A lone proline, in a loop just beyond a strand, distinguished the site examined on the target, the ATP synthase epsilon chain from Alphaproteobacteria. Nothing was measured in a laboratory: every structure and effect described here was computed.

Target sequence: MTKIRLEIISPEKTLANLEVTMAVLPGEGGEFGVLFGHENYITTITPGVINVYQDEAITEKYIVSAGTVKVTSELCTVIIDEAVSADKINFEQFESRLAETIREMEKESSEIVKDELKDEIKYLEEALKFRV

Starting minibinder, 77 residues: SRKKVAKRFQRRAIAFLEHVSPEVARISFEKFIEKFGDSDYGDEVEEILDLADSPDDEDSIEEIKKKIEALFEKILA

The two are predicted to dock like this:
Amino acid sequence: MTKIRLEIISPEKTLANLEVTMAVLPGEGGEFGVLFGHENYITTITPGVINVYQDEAITEKYIVSAGTVKVTSELCTVIIDEAVSADKINFEQFESRLAETIREMEKESSEIVKDELKDEIKYLEEALKFRV
Amino acid sequence: SRKKVAKRFQRRAIAFLEHVSPEVARISFEKFIEKFGDSDYGDEVEEILDLADSPDDEDSIEEIKKKIEALFEKILA
């Protein structure tokens, strides 16, 4: 099957760079799939899971923060603040960070800052769902 | 928290410029202005967006990054 290149990039480094049959991304309007030949598209994503397909099977899952995605026929570039592979989550660190971020949000008076902290909370919560 | 959030927007904008396109970087700057800007910074933001629409090279990208950083320092001061 023809594949599309998936890049997941943070400001500090490339987090993933691989050829995939399909990726399903957490769009603000709902989950959407990208495959080879996708029309050009720029949109935002919410904190959630990118499911990577090789053929008909999910082979990778990345938990991602909010960000922006640009899709062309051969390339899907995801720009986010951070991501973690589902099998590499440090649950103790994520739990501690979640508690701290909630306390920070409760003290915050700015709705703009609160909204950003809510996105971070959602990212951490999505990752913690993978805890066994 | 305001400083932390503003640094996130700055980092996103720089990453878009370096890895994706000036078009995507413009979207990030416009969202930042909606959240944090006022009229005193409009000219600086337009200068940055104009430079970001130009062809990329390493020296141009570094200059744009410095202007973004300086703008964010002024807004957060």
């Amino acid at each position: 099957m023809t594949k599309i290149r998936l890049e997941i990039i943070s400001p500090e480094k490339t987090l993933a760079n691989l050829e995939v049959t399909m990726a399903v991304l957490p769009g603000e309007g709902g989950e959407f799939g990208v495959l080879f030949g996708h029309e050009n598209y720029i949109t935002t994503i919410t904190p959630g899971v990118i499911n990577v397909y090789q053929d008909e099977a999910i082979t990778e899952k990345y938990i991602v923060s909010a960000g922006t995605v640009k899709v062309t026929s051969e390339l899907c570039t995801v720009i986010i603040d951070e991501a973690v592979s589902a099998d590499k989550i440090n649950f103790e660190q994520f739990e501690s960070r979640l508690a701290e971020t909630i306390r920070e949000m409760e003290k915050e008076s700015s709705e703009i800052v609160k909204d950003e902290l809510k996105d971070e909370i959602k990212y951490l919560e999505e990752a913690l769902k993978f805890r066994v | 928290s305001r400083k932390k959030v503003a640094k996130r927007f700055q980092r996103r904008a720089i990453a878009f410029l370096e890895h994706v396109s000036p078009e995507v970087a413009r979207i990030s700057f416009e969202k930042f202005i909606e959240k944090f800007g006022d009229s005193d910074y409009g000219d600086e933001v337009e200068e940055i967006l104009d430079l970001a629409d130009s062809p990329d090279d390493e020296d141009s990208i570094e200059e744009i990054k410095k202007k973004i950083e300086a703008l964010f320092e002024k807004i957060l001061a």

The first variant, S1→G + R8→E + K35→W, was flagged as lower in predicted affinity than the start. It altered the binder's N-terminus, helix 1 and helix 2. Neither sequence could be placed reliably on the target, so contacts offered no explanation, and the start remained the working design.

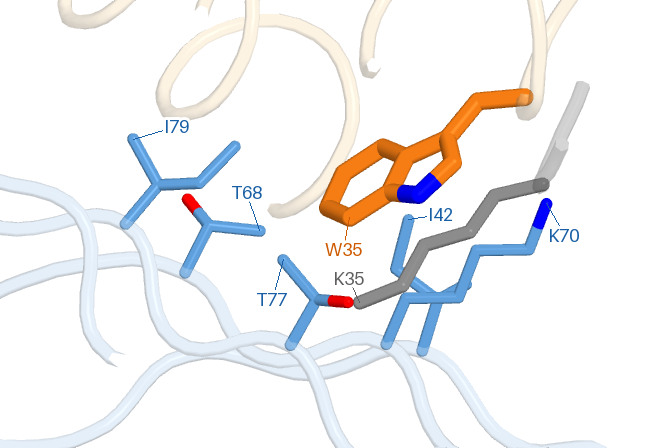
K35→W near target I42, T68, K70 and I79, with the old binder laid onto the new pose (old side chain gray, new orange, target residues blue). Throughout, dashed lines are the polar contacts of just the one model drawn; the discussion ignores those that don't recur across predictions.

Relative to the working design, K35→E seemed to strongly favor predicted complex formation. The binder now adopted a well-defined position, with E35 on helix 2 hydrogen-bonding to target S110 and resting against target I112 and V113. Replacing a positive charge with a hydrogen-bond acceptor plausibly suited this spot, where a target loop leads into a helix. The mutation was carried forward.

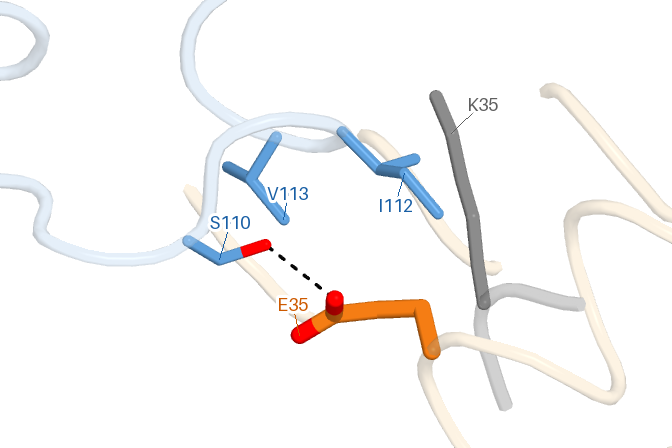
K35→E near target S110, I112 and V113, with the old binder laid onto the new pose.

E35→D appeared to impair modelled binding. Aspartate kept the charge and the contact with target I112, but lost S110 and V113, while the salt bridges of binder R8 rearranged. Glutamate's extra methylene probably supplied necessary reach, and E35 was retained.

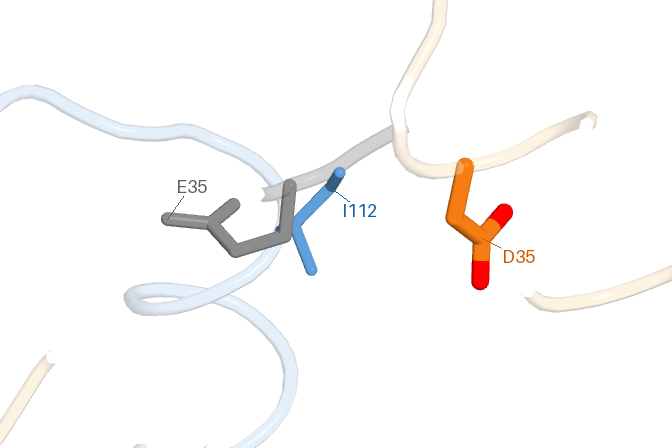
E35→D near target I112, with the old binder laid onto the new pose.

Predicted affinity fell sharply for H19→S + E34→L + E35→K, which was discarded. Binder H19 had lain against target I9 and I79, and binder E34 against target I112, but the variant had no dependable placement. The return of lysine at 35 was a likely contributor, although the three effects were not separated.

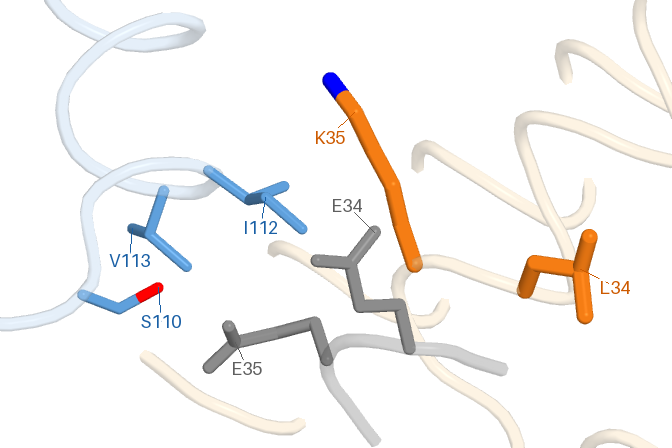
E34→L + E35→K near target S110, I112 and V113, with the variant laid onto the earlier design's pose.

Against the working design, V20→I seemed to leave predicted complex formation unaffected. This helix 1 position kept target I79, exchanged target I42 for K70 and gained a backbone hydrogen bond to that lysine. The trade was apparently even, and valine stayed.

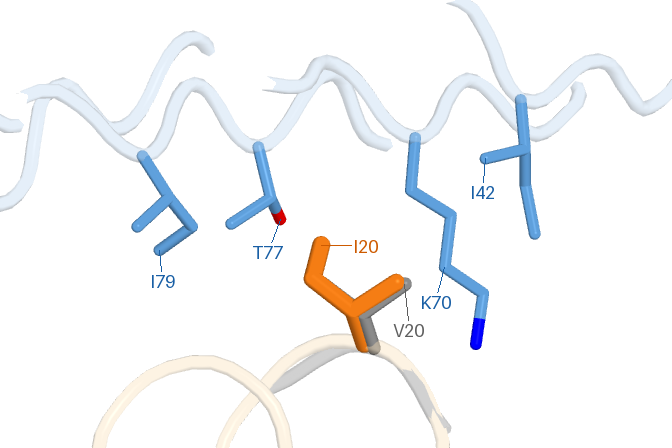
V20→I beside target I42, K70, T77 and I79.

R11→K appeared to have essentially no effect on modelled binding and was not adopted. Like arginine, lysine reached from helix 1 to touch the target's loop proline, P11, and form a salt bridge with neighboring E12, as expected of another long, positive side chain.

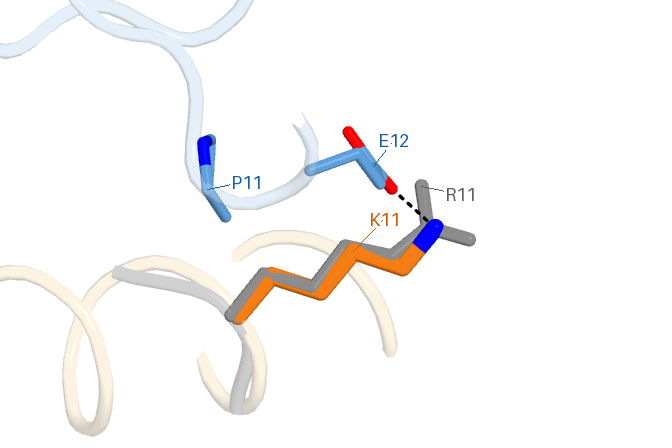
R11→K beside target P11 and E12.

R12→N was flagged for a large drop in predicted affinity. From helix 1, R12 had bridged two target carboxylates, D81 in a loop and E116 in a helix. The shorter, neutral asparagine made only a hydrogen bond to D81, suggesting that length and charge were needed to span the pair. Arginine was kept.

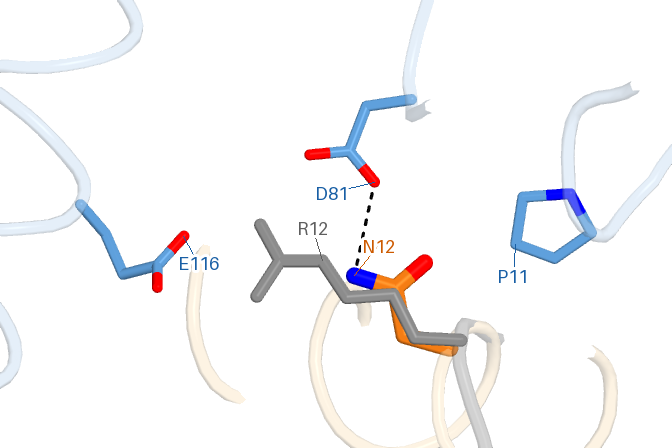
R12→N beside target P11, D81 and E116.

Compared with the working design, S1→F seemed to disfavor complex formation in the model and was dropped. The terminal ring added target E100 and T101 to serine's contacts with E104 and L117. However, binder K4 lost its salt bridge to target E104 and approached the like-charged target R97. This may have outweighed both the added packing and a new bridge from binder R2 to target E108.

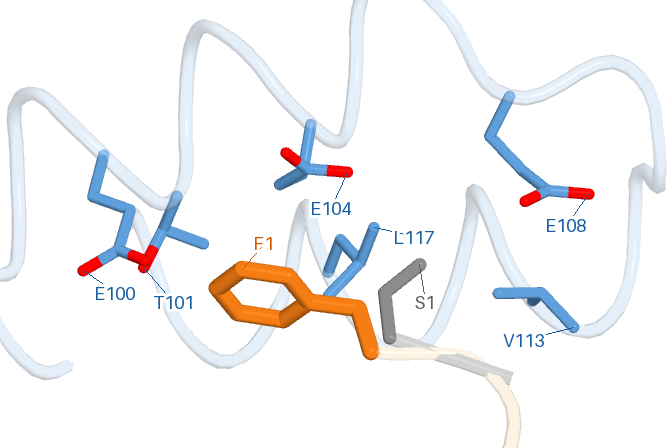
S1→F beside target E100, T101, E104 and L117.

R11→S appeared to make little difference to predicted binding. Serine still touched target P11 but gave up the salt bridge to target E12, implying that this ion pair contributed little. The working design kept R11.

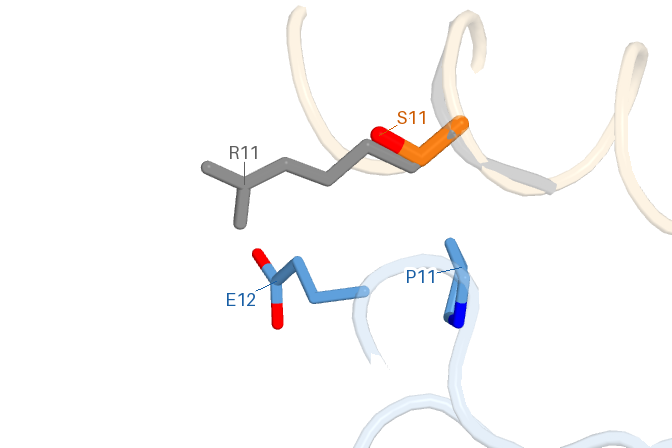
R11→S beside target P11 and E12.

Computed affinity went down with F9→W + R12→G + H19→Y, all in helix 1, and the set was rejected. Binder W9 kept target I112 and E116, adding a hydrogen bond to the latter, and binder Y19 kept target I9 and I79. Glycine lost both salt bridges of R12 and only grazed target P11. That loss was the likeliest cause, given R12→N, but was not isolated.

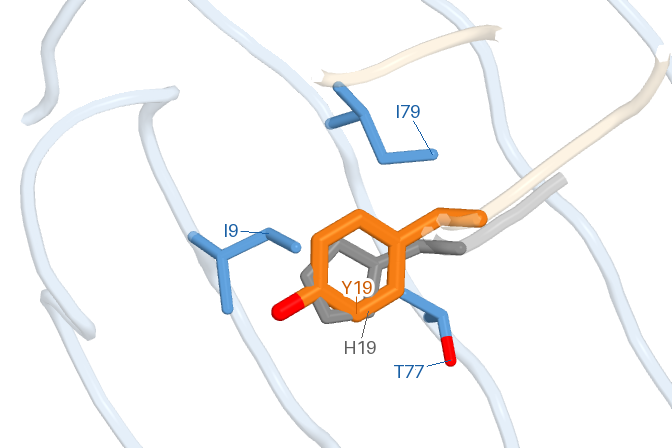
H19→Y beside target I9, T77 and I79.

Relative to the working design, F9→V seemed to favor predicted complex formation. Phenylalanine had pressed against target I112 and E116, whereas valine scarcely reached E116. Meanwhile, binder R2 gained packing and a salt bridge with target E108 and a hydrogen bond to target S109. The smaller side chain may have let helix 1 settle differently, bringing its N-terminal end to that loop. V9 was carried forward.

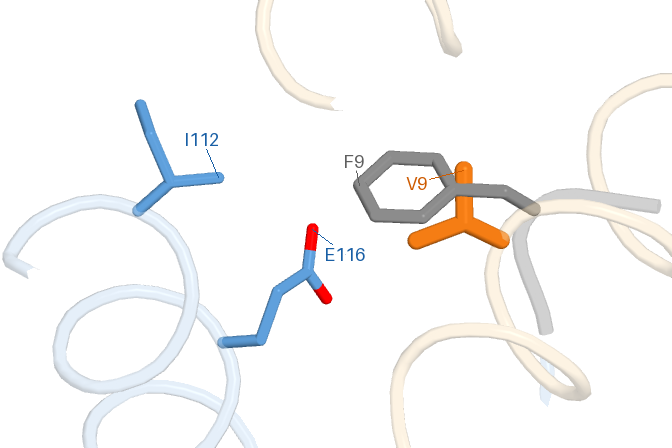
F9→V beside target I112 and E116.

K4→R + A15→L + F16→Y appeared to improve modelled binding. Binder A15 had touched only target P11, while leucine also covered I9, S10 and I79, a largely nonpolar patch. Binder Y16 kept the ring contacts with target T68 and I79, lost G67, and added hydrogen bonds to T68, including its backbone. Binder R4 preserved the bridges to target E104 and E120, though close to target R97. Greater burial and the new hydrogen bonds could both have helped, but none of these helix 1 mutations was tested alone. All three entered the working design.

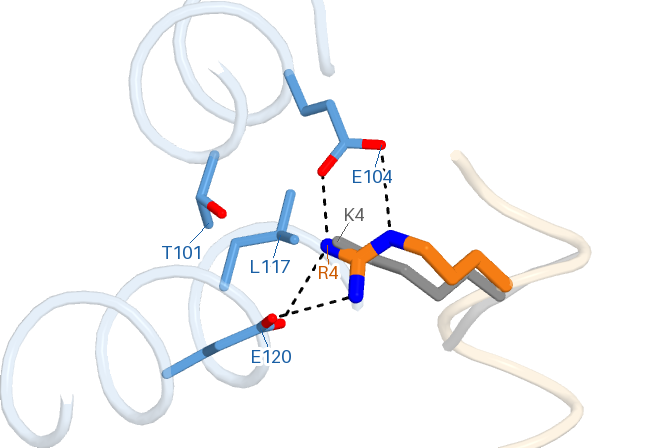
K4→R beside target T101, E104, L117 and E120.

V5→L + R11→Q + V20→I was flagged as far lower in predicted affinity and was set aside. On helix 1, V5 had nestled among target V113, E116 and L117, and leucine lost E116. Binder Q11 lost the bridge to target E12, binder I20 added target K70, and binder R2 lost its packing against target E108 and its hydrogen bond to S109. Earlier tolerance at positions 11 and 20 pointed tentatively to position 5.

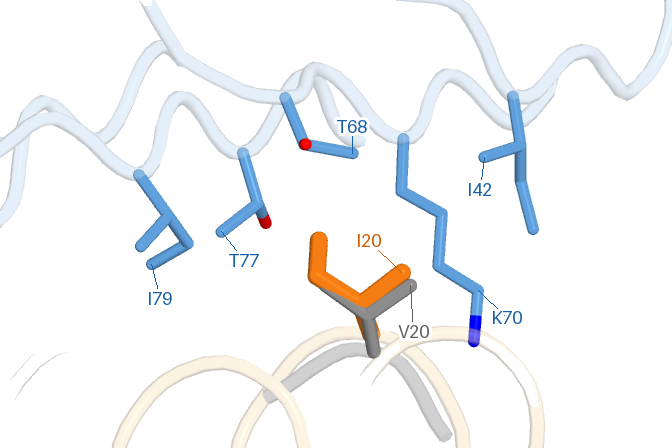
V20→I beside target I42, T68, K70 and I79.

Against the working design, S28→A seemed to disfavor modelled complex formation, so serine stayed. Neither residue at this helix 2 position touched the target consistently, leaving no direct explanation. The effect may have been indirect, since binder F32 lost target I112 and binder R2 loosened from target E108 and S109, although other contacts formed.

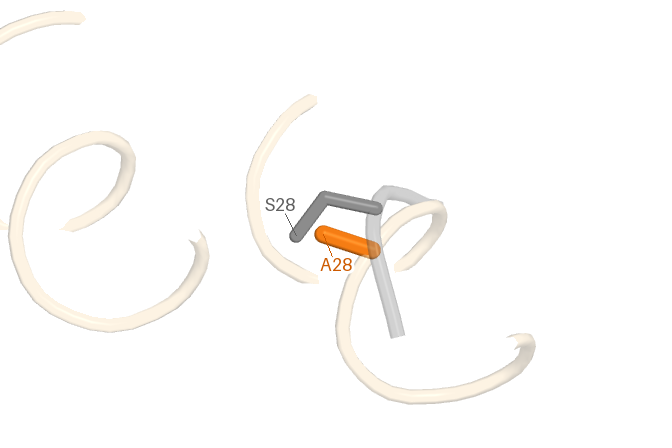
S28→A, with no target residue near enough to draw.

R11→Q alone appeared to have no appreciable effect on predicted binding and was not adopted. Glutamine kept target P11 without the bridge to E12, as serine had, making it an unlikely source of the decline in the earlier triple variant.

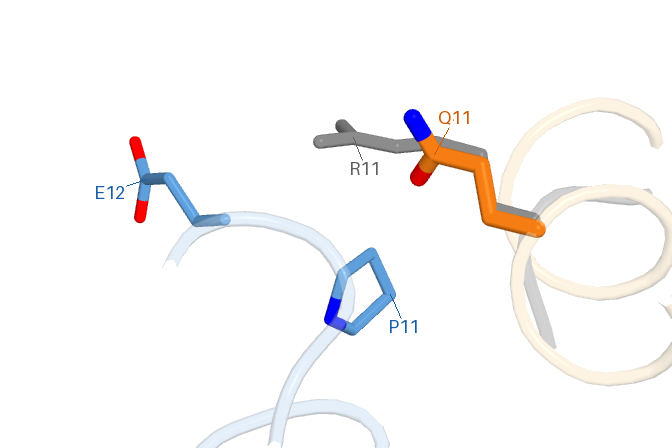
R11→Q beside target P11 and E12.

Predicted affinity dropped steeply with F72→Y, and phenylalanine was retained. Neither ring on helix 4 made a lasting target contact, yet binder R2 and F32 lost the same interactions as with S28→A. The added hydroxyl might have disturbed the binder's own packing, but the interface contacts did not explain the size of the effect.

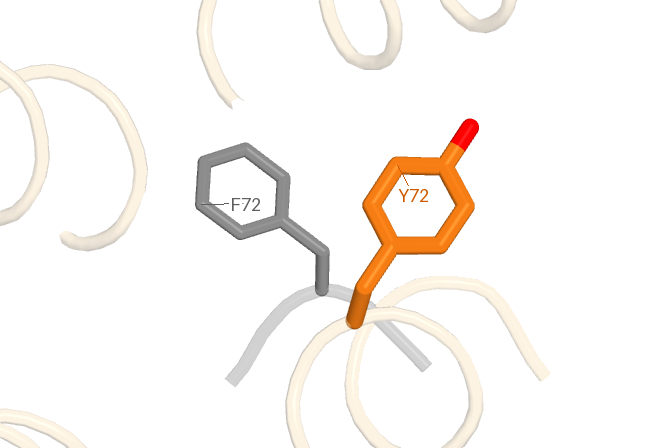
F72→Y, with no target residue near enough to draw.

Relative to the working design, V5→L alone seemed to strongly disfavor predicted complex formation and was rejected. Leucine this time kept target V113 and E116 but lost L117. Binder R2 again loosened from its loop, and binder R8 lost its bridge to target D81. In neither variant did leucine keep all of valine's partners, suggesting a niche that fitted the smaller side chain. This mutation could by itself account for the decline with V5→L + R11→Q + V20→I.

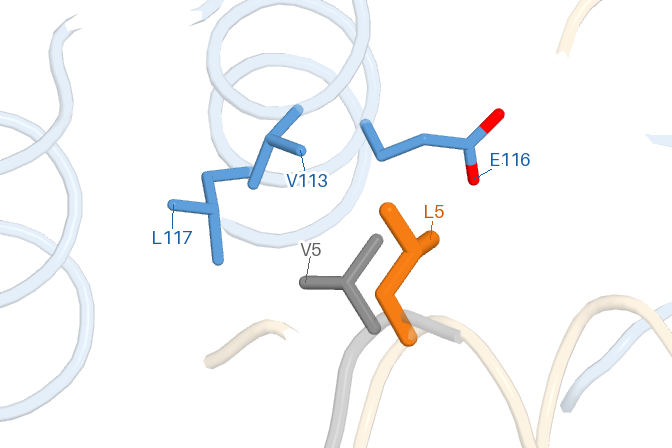
V5→L beside target V113, E116 and L117.

The best design overall carried K4→R + F9→V + A15→L + F16→Y + K35→E. It had a confidently modelled interface and was predicted to bind far better than the start.

Final sequence: SRKRVAKRVQRRAILYLEHVSPEVARISFEKFIEEFGDSDYGDEVEEILDLADSPDDEDSIEEIKKKIEALFEKILA

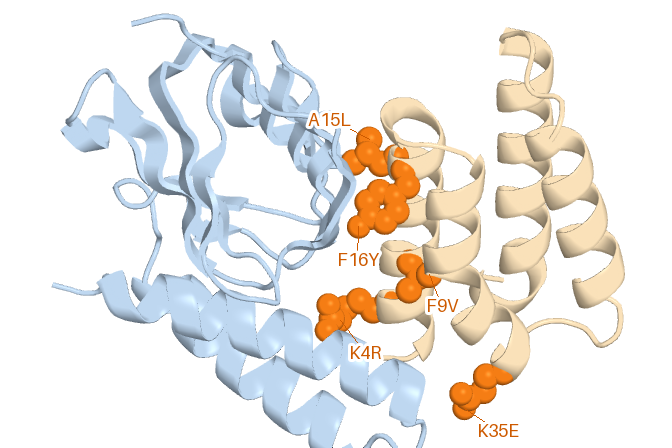
The final complex, with the target pale blue, the binder pale orange and side chains differing from the start as orange spheres.

The predictions favored a binder whose first helix presented long, positive side chains to the target's acidic residues: R12 to target D81 and E116, supported by R2 to target E108, R4 to target E104 and E120, and R8 to target D81, E82 and E120. Against the target helix spanning I112 to L117, they preferred valine at binder positions 5 and 9. Binder L15 and Y16, favored as a set with R4, covered the patch around target P11, T68 and I79, with valine or isoleucine at position 20 alongside. On helix 2, position 35 called for glutamate, long enough to reach target S110 while lying against I112. Binder position 11 accepted every replacement tried.

The predictions argued against shortening binder R12, placing lysine or aspartate at 35, and adding bulk at 1 or 5. They also favored leaving binder S28 and F72 intact, even though neither made steady contact with the target.